Engineer: How does a binder grip a site where small alanines and greasy side chains lie beside polar and charged groups? The target is an archaeal Roadblock/LAMTOR2 domain-containing protein, and the design is a 64-residue minibinder.

Target: MSSRKSTKVALEEILLELEKSDPDIEASALVRRDGLIMAAALPEGIDKTLVAAMTAAVLNIGSRALEELKRGSLKELLVRGENGLICIMRATSDSVLSTIVRSEANIGLVLVEMRKAVQKISQILT

Starting binder: NPFDIPSKAERFLLRLIREYRAELRASTDPGLRAWLRESIALFTRIYRNFKAERIAKLRAELAQ

Backbone model:
């Protein structure tokens, strides 16, 4: 019996539900802090290993900044560009939910939906 | 040689590692130096894993 396949499918379903709940969320992935892709819901043409690598890099420097300023562990991080955002939210102690979001999104609503997804992910992984 | 062509993710990681090594050479703060060493080790492991997966996929395709 392959519980890993069942877990991966359950995680992918959560990511698909997240993207359906907010059409401004264009892509999502669950990534371990060491770059392992645990689940992904990415449109064709998006390189998931590139998303994982960039997520790991941004998370690493963001966590360092919080540590240096004594602001605790990273809970969420937003990187806003001219044509969209990358939103990263802690899912478990060693994994993060990363989303690619349209520039005109209501970020408050995106974060609410991401928190719901993270709660479901945490229940599966703990 | 197609086995020697790194992916976009691999090139990104190699650039990041190179930049961190340069910063490590310039740093004297022990805390920053320790963090840079850990970061280089992390991204080197991620790079190696991605490279191994790419090479394995190429070998599987050529065997068919």
């Amino acid at each position: 019996m392959s519980s890993r396949k069942s877990t991966k499918v359950a995680l992918e379903e959560i990511l698909l539900e997240l993207e359906k709940s907010d059409p401004d969320i264009e892509a999502s992935a669950l990534v371990r802090r060491d770059g392992l892709i645990m689940a992904a819901a990415l449109p064709e043409g998006i390189d998931k290993t590139l998303v994982a690598a960039m997520t790991a890099a941004v998370l690493n420097i963001g966590s360092r900044a919080l540590e240096e300023l004594k602001r605790g562990s990273l809970k969420e991080l937003l990187v806003r560009g001219e044509n969209g955002l990358i939103c990263i939210m802690r899912a478990t102690s060693d994994s993060v939910l990363s989303t690619i979001v349209r520039s005109e999104a209501n970020i408050g609503l995106v974060l609410v939906e991401m928190r719901k997804a993270v709660q479901k992910i945490s229940q599966i992984l703990t | 040689n197609p086995f020697d062509i790194p992916s976009k993710a691999e090139r990104f990681l190699l650039r990041l590692i190179r930049e961190y090594r340069a910063e490590l050479r310039a740093s004297t703060d022990p805390g920053l130096r320790a963090w840079l060493r850990e970061s280089i080790a992390l991204f080197t492991r991620i790079y190696r894993n991605f490279k191994a997966e790419r090479i394995a996929k190429l070998r599987a395709e050529l065997a068919q």

Analyst: The binder presents two helices. On helix 1, K8, A9, F12 and L13 cover a helical stretch of the target from T49 to A57. On helix 2, W35, S39 and F43 gather around target N60, L42 and I46 meet the target loop at D34, and F50 rests on target T49. All structures and binding changes here are computed, not measured.

Engineer: How do F to R at position 12, Y to R at position 20 and L to K at position 42 look for binding?

Analyst: Poor; predicted binding deteriorates sharply. In the parent sequence, meaning the best design so far, F12 lies on target A53, M54 and A57, Y20 grazes target N60, and L42 rests on target D34. The variant has no reliable pose. Charge on the nonpolar patch under F12 is a plausible cause, though it is not isolated.

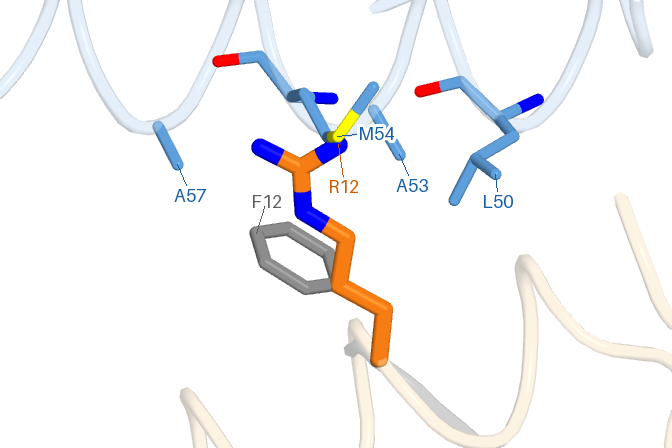
F to R at position 12, overlaid on the parent's pose, with the old side chain gray, the new one orange, and target L50, A53, M54 and A57 blue. In every panel, a dashed line is a polar contact in that particular model; some don't hold up in repeat predictions, and the text doesn't count them.

Engineer: Do A to V at position 9 and G to E at position 31 leave binding unchanged?

Analyst: No, predicted binding goes far down. Binder A9 sits against target T49 and L50, while G31 only brushes target R64. The variant cannot be placed with confidence, so crowding by the branched valine is just an inference.

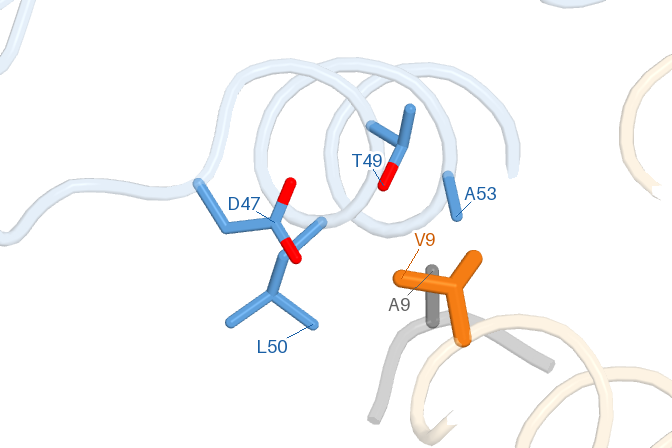
A to V at position 9, with target D47, T49, L50 and A53.

Engineer: Is binding preserved, improved or reduced following F to Y at position 12 and W to H at position 35?

Analyst: Greatly reduced, in the prediction. Binder W35 spreads across target N60, I61 and R64, and histidine offers a smaller, more polar ring. Tyrosine brings a hydroxyl to the nonpolar patch under F12. Either could hurt, but the new contacts are uncertain.

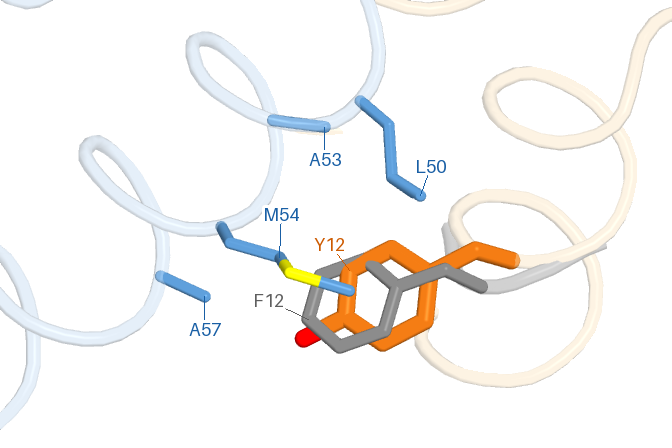
F to Y at position 12, with target L50, A53, M54 and A57.

Engineer: True or false: compared with the parent sequence, F to H at position 12 with L to W at position 42 changes binding very little.

Analyst: False; modelled binding deteriorates. No dependable pose emerges. Histidine probably suits target A53, M54 and A57 less well than phenylalanine does, and tryptophan adds bulk where leucine meets target D34.

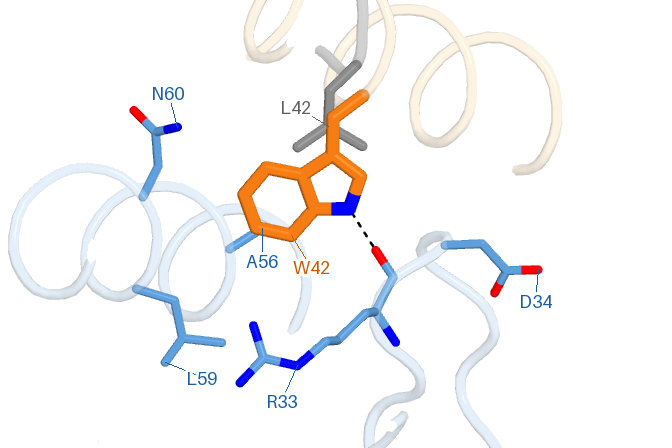
L to W at position 42, with target R33, D34, A56, L59 and N60.

Engineer: How about A to V at position 9, F to H at position 12 and L to I at position 42?

Analyst: Poor; predicted binding falls steeply, and the placement is again unclear. The loss exceeds that of the previous variant, which shares H12. That may reflect valine beside target T49 and L50, or isoleucine rather than tryptophan beside target D34. The starting binder remains the parent sequence.

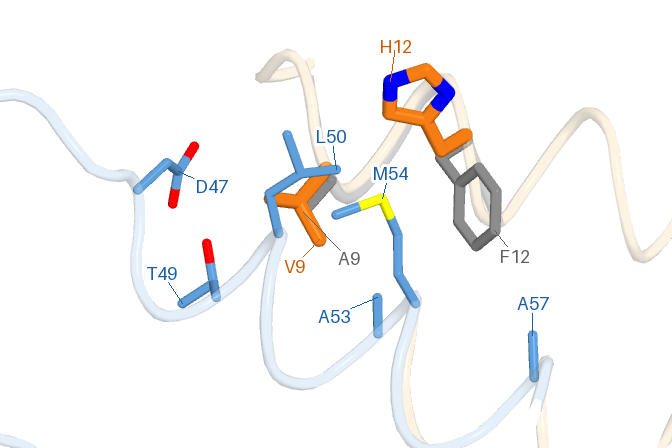
A to V at position 9 and F to H at position 12, overlaid on the parent's pose, with target D47, T49, L50, A53, M54 and A57.

Engineer: Do L to D at position 32 and I to M at position 46 leave binding unchanged?

Analyst: No, predicted binding goes up. On helix 2, L32 hardly reaches target R64, whereas D32 forms a salt bridge with it. Binder M46 keeps isoleucine's contacts with target D34 and G35 and extends to A53 and A56. Both the charge pairing and the longer, flexible side chain may help, and both replacements carry forward.

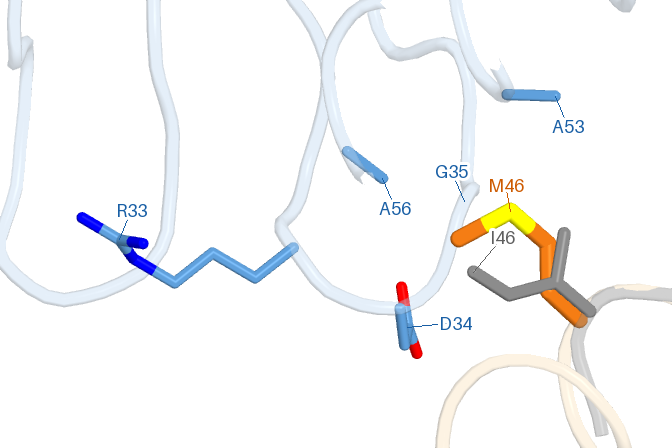
I to M at position 46, with target R33, D34, G35, A53 and A56.

Engineer: Is binding preserved, improved or reduced following E to G at position 19 and N to R at position 49?

Analyst: Improved, as modelled. Neither original residue has a lasting target contact, nor does G19. Binder R49, however, makes a salt bridge with target D34 and a hydrogen bond to its backbone, which seem to outweigh the nearby positive charge of target R32. Both replacements join the parent sequence.

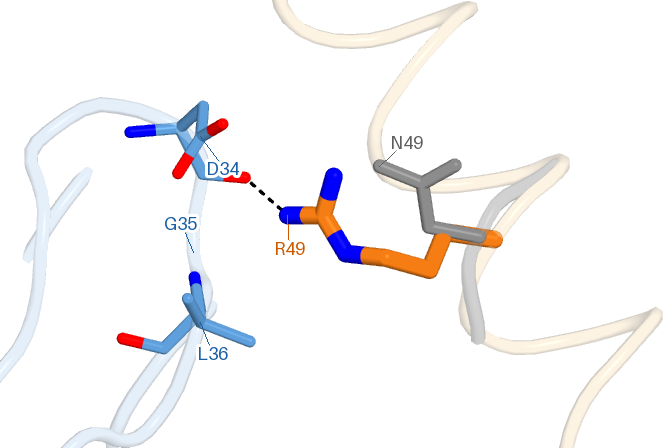
N to R at position 49, with target D34, G35 and L36.

Engineer: True or false: L to H at position 42, F to Y at position 43 and R to W at position 49 change binding very little.

Analyst: False; predicted binding deteriorates greatly. Binder H42 hydrogen-bonds to the backbone of target R33. Y43 keeps the ring's packing and adds hydrogen bonds to target N60 and the A56 backbone. But W49 lies on target L36, and target D34 loses its bonds to arginine and its packing with binder positions 42 and 46. The new contacts apparently cannot make up for that.

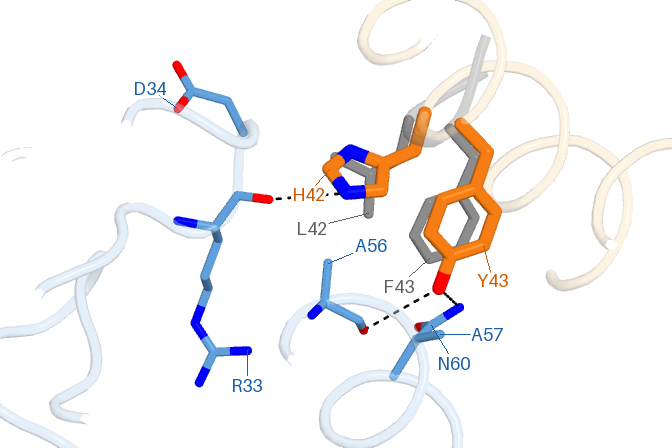
F to Y at position 43 and L to H at position 42, with target R33, D34, A56, A57 and N60.

Engineer: How do F to I at position 12, L to V at position 42 and F to Y at position 43 look?

Analyst: Poor; expected binding is far weaker, with no trustworthy pose. Isoleucine and valine branch near the backbone and may cover less of target M54 and D34, respectively. Tyrosine adds polarity where F43 meets target A56, A57 and N60.

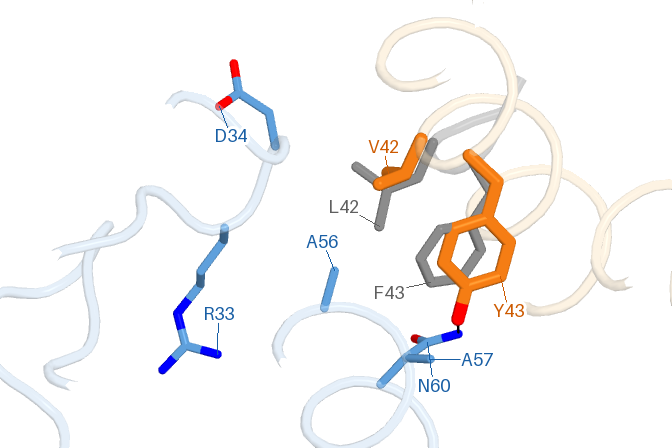
F to Y at position 43 and L to V at position 42, with target R33, D34, A56, A57 and N60.

Engineer: Do L to Q at position 13 and W to Y at position 35 leave binding unchanged?

Analyst: No, computed binding drops a long way. Binder Q13 still touches target A53. Y35 stays against target R64 and hydrogen-bonds to N60 but loses I61, and the salt bridge from binder D32 to R64 disappears. These losses may outweigh the gains, which include binder Y20 bonding to target N60 and binder R49 reaching target L36.

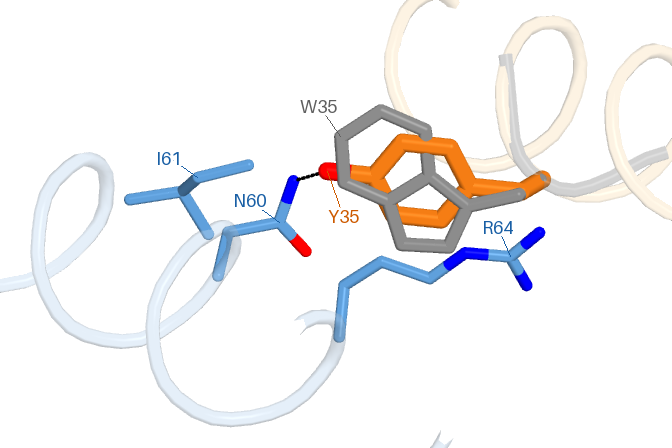
W to Y at position 35, with target N60, I61 and R64.

Engineer: Is binding preserved, improved or reduced after R to H at position 49 and F to L at position 50?

Analyst: Much reduced, by prediction. Binder H49 merely skims target L36, giving up arginine's bonds to target D34. The leucine loses phenylalanine's contacts with target G35 and T49. Both side chains appear to fall short of their former partners.

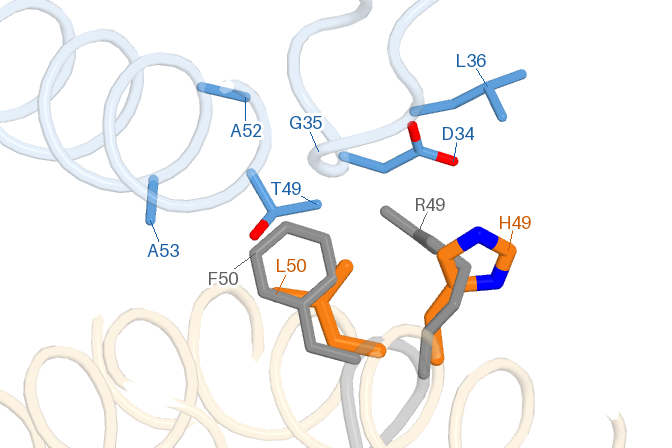
R to H at position 49 and F to L at position 50, with target D34, G35, L36, T49, A52 and A53.

Engineer: True or false: L to A at position 13, R to L at position 49 and F to L at position 50 make little difference.

Analyst: False; modelled binding deteriorates severely, and the pose is unresolved. Leucine cannot supply arginine's salt bridge to target D34, and the smaller residues at 13 and 50 may leave gaps over target A53 and T49.

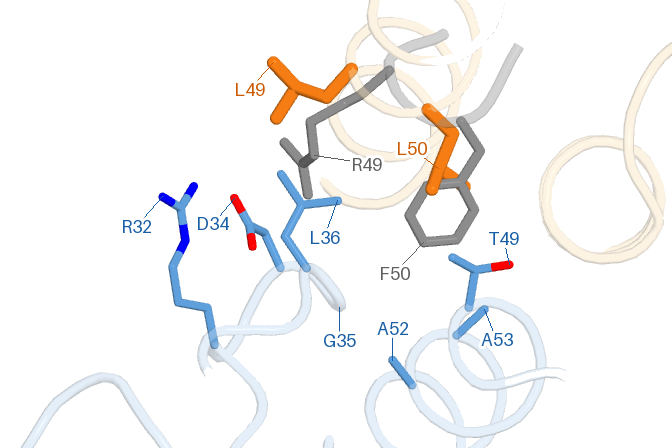
R to L at position 49 and F to L at position 50, with target R32, D34, G35, L36, T49, A52 and A53.

Engineer: How do Y to A at position 20 and R to N at position 49 look for binding?

Analyst: Poor; predicted binding declines sharply. Binder A20 loses tyrosine's faint touch on target N60, and N49 scarcely reaches target D34. Losing arginine's bonds is the likelier cause, though the alanine may contribute.

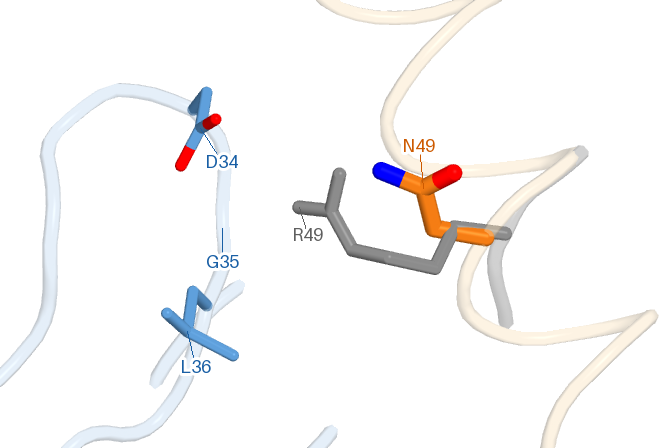
R to N at position 49, with target D34, G35 and L36.

Engineer: Do A to Y at position 9, F to L at position 12 and F to L at position 43 leave binding unchanged?

Analyst: No, expected binding goes far down, and no convincing pose remains. Tyrosine may crowd target T49 and L50, while the leucines remove broad rings from the target surface around A53, A56 and A57.

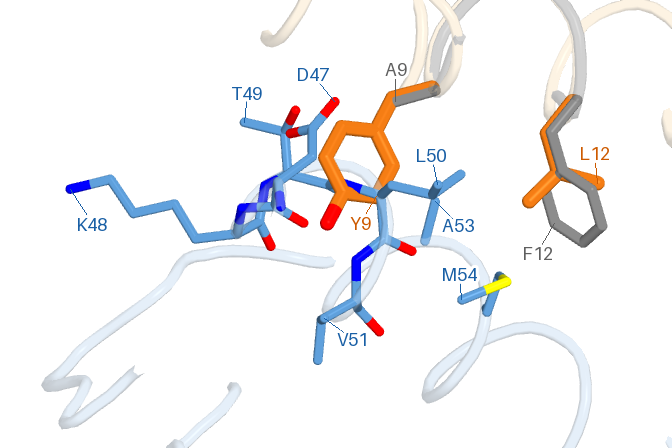
F to L at position 12 and A to Y at position 9, overlaid on the parent's pose, with target D47, K48, T49, L50, V51, A53 and M54.

Engineer: Is binding preserved, improved or reduced following A to F at position 9, D to W at position 32 and W to Q at position 35?

Analyst: Heavily reduced, as computed. The new contacts are unknown, but the variant removes both the acid and the ring that engage target R64 in the parent sequence. It also puts bulk beside target T49 and L50.

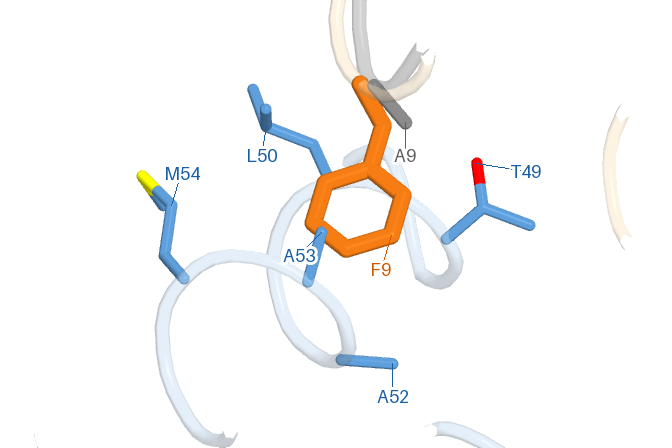
A to F at position 9, overlaid on the parent's pose, with target T49, L50, A52, A53 and M54.

Engineer: True or false: L to V at position 13, E to Q at position 23 and A to G at position 41 change binding very little.

Analyst: False; predicted binding improves. Binder V13 touches target A53 more lightly than leucine does, and positions 23 and 41 have no steady contact before or after. Elsewhere, binder F12, L16 and R49 gain packing on target L50, A57 and L36, respectively. Binder D32 is no longer near the like charge of target E68, though M46 loses target A56. The interface may settle differently around the smaller valine. All three replacements are kept.

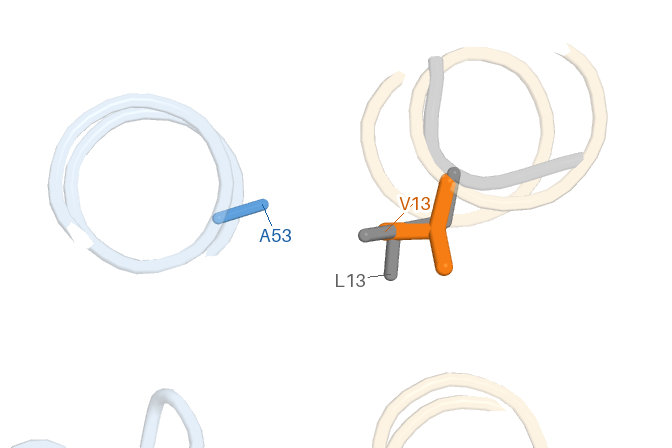
L to V at position 13, with target A53.

Engineer: How do L to V at position 16, R to A at position 18 and F to I at position 50 look?

Analyst: Promising: predicted binding improves. Binder V16 only grazes target A57, where leucine packs, and position 18 has no steady contact either way. Binder I50 keeps target T49 but loses A53, and W35 loses target I61. These contacts do not explain the gain. All three replacements carry forward.

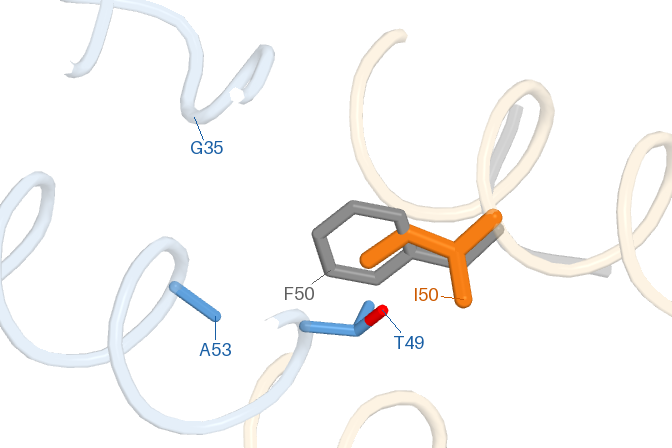
F to I at position 50, with target G35, T49 and A53.

Engineer: Which design is best overall?

Analyst: That last variant, which has a confident modelled interface and far better predicted binding than the start. It carries V13, V16, A18, G19, Q23, D32, G41, M46, R49 and I50.

Final binder: NPFDIPSKAERFVLRVIAGYRAQLRASTDPGDRAWLRESIGLFTRMYRRIKAERIAKLRAELAQ

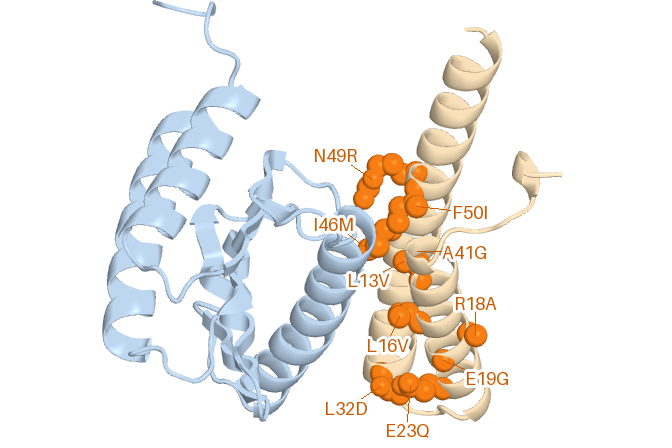
The final complex, with the target pale blue, the binder pale orange, and side chains that differ from the start as orange spheres.

Engineer: What does this target want from a binder?

Analyst: The predictions favor a nonpolar center flanked by matched charges, although the replacements come in groups and each position's role is inferred. Binder F12 and F43 lay rings over the target's alanine-rich helix, and flexible M46 spans from that helix to the loop. A small A9 fits against target T49 and L50, supported by binder K8 and I50.

On one flank, binder D32 and W35 engage target R64, with Y20 and S39 hydrogen-bonding to target N60. On the other, binder R49 pairs with target D34 while L42 packs against it. Smaller branched hydrophobic residues are accepted at 13, 16 and 50.

The predictions disfavor variants that enlarge position 9, replace the rings at 12, 35 or 43, exchange L42, or give up either salt bridge, even when new hydrogen bonds appear in return.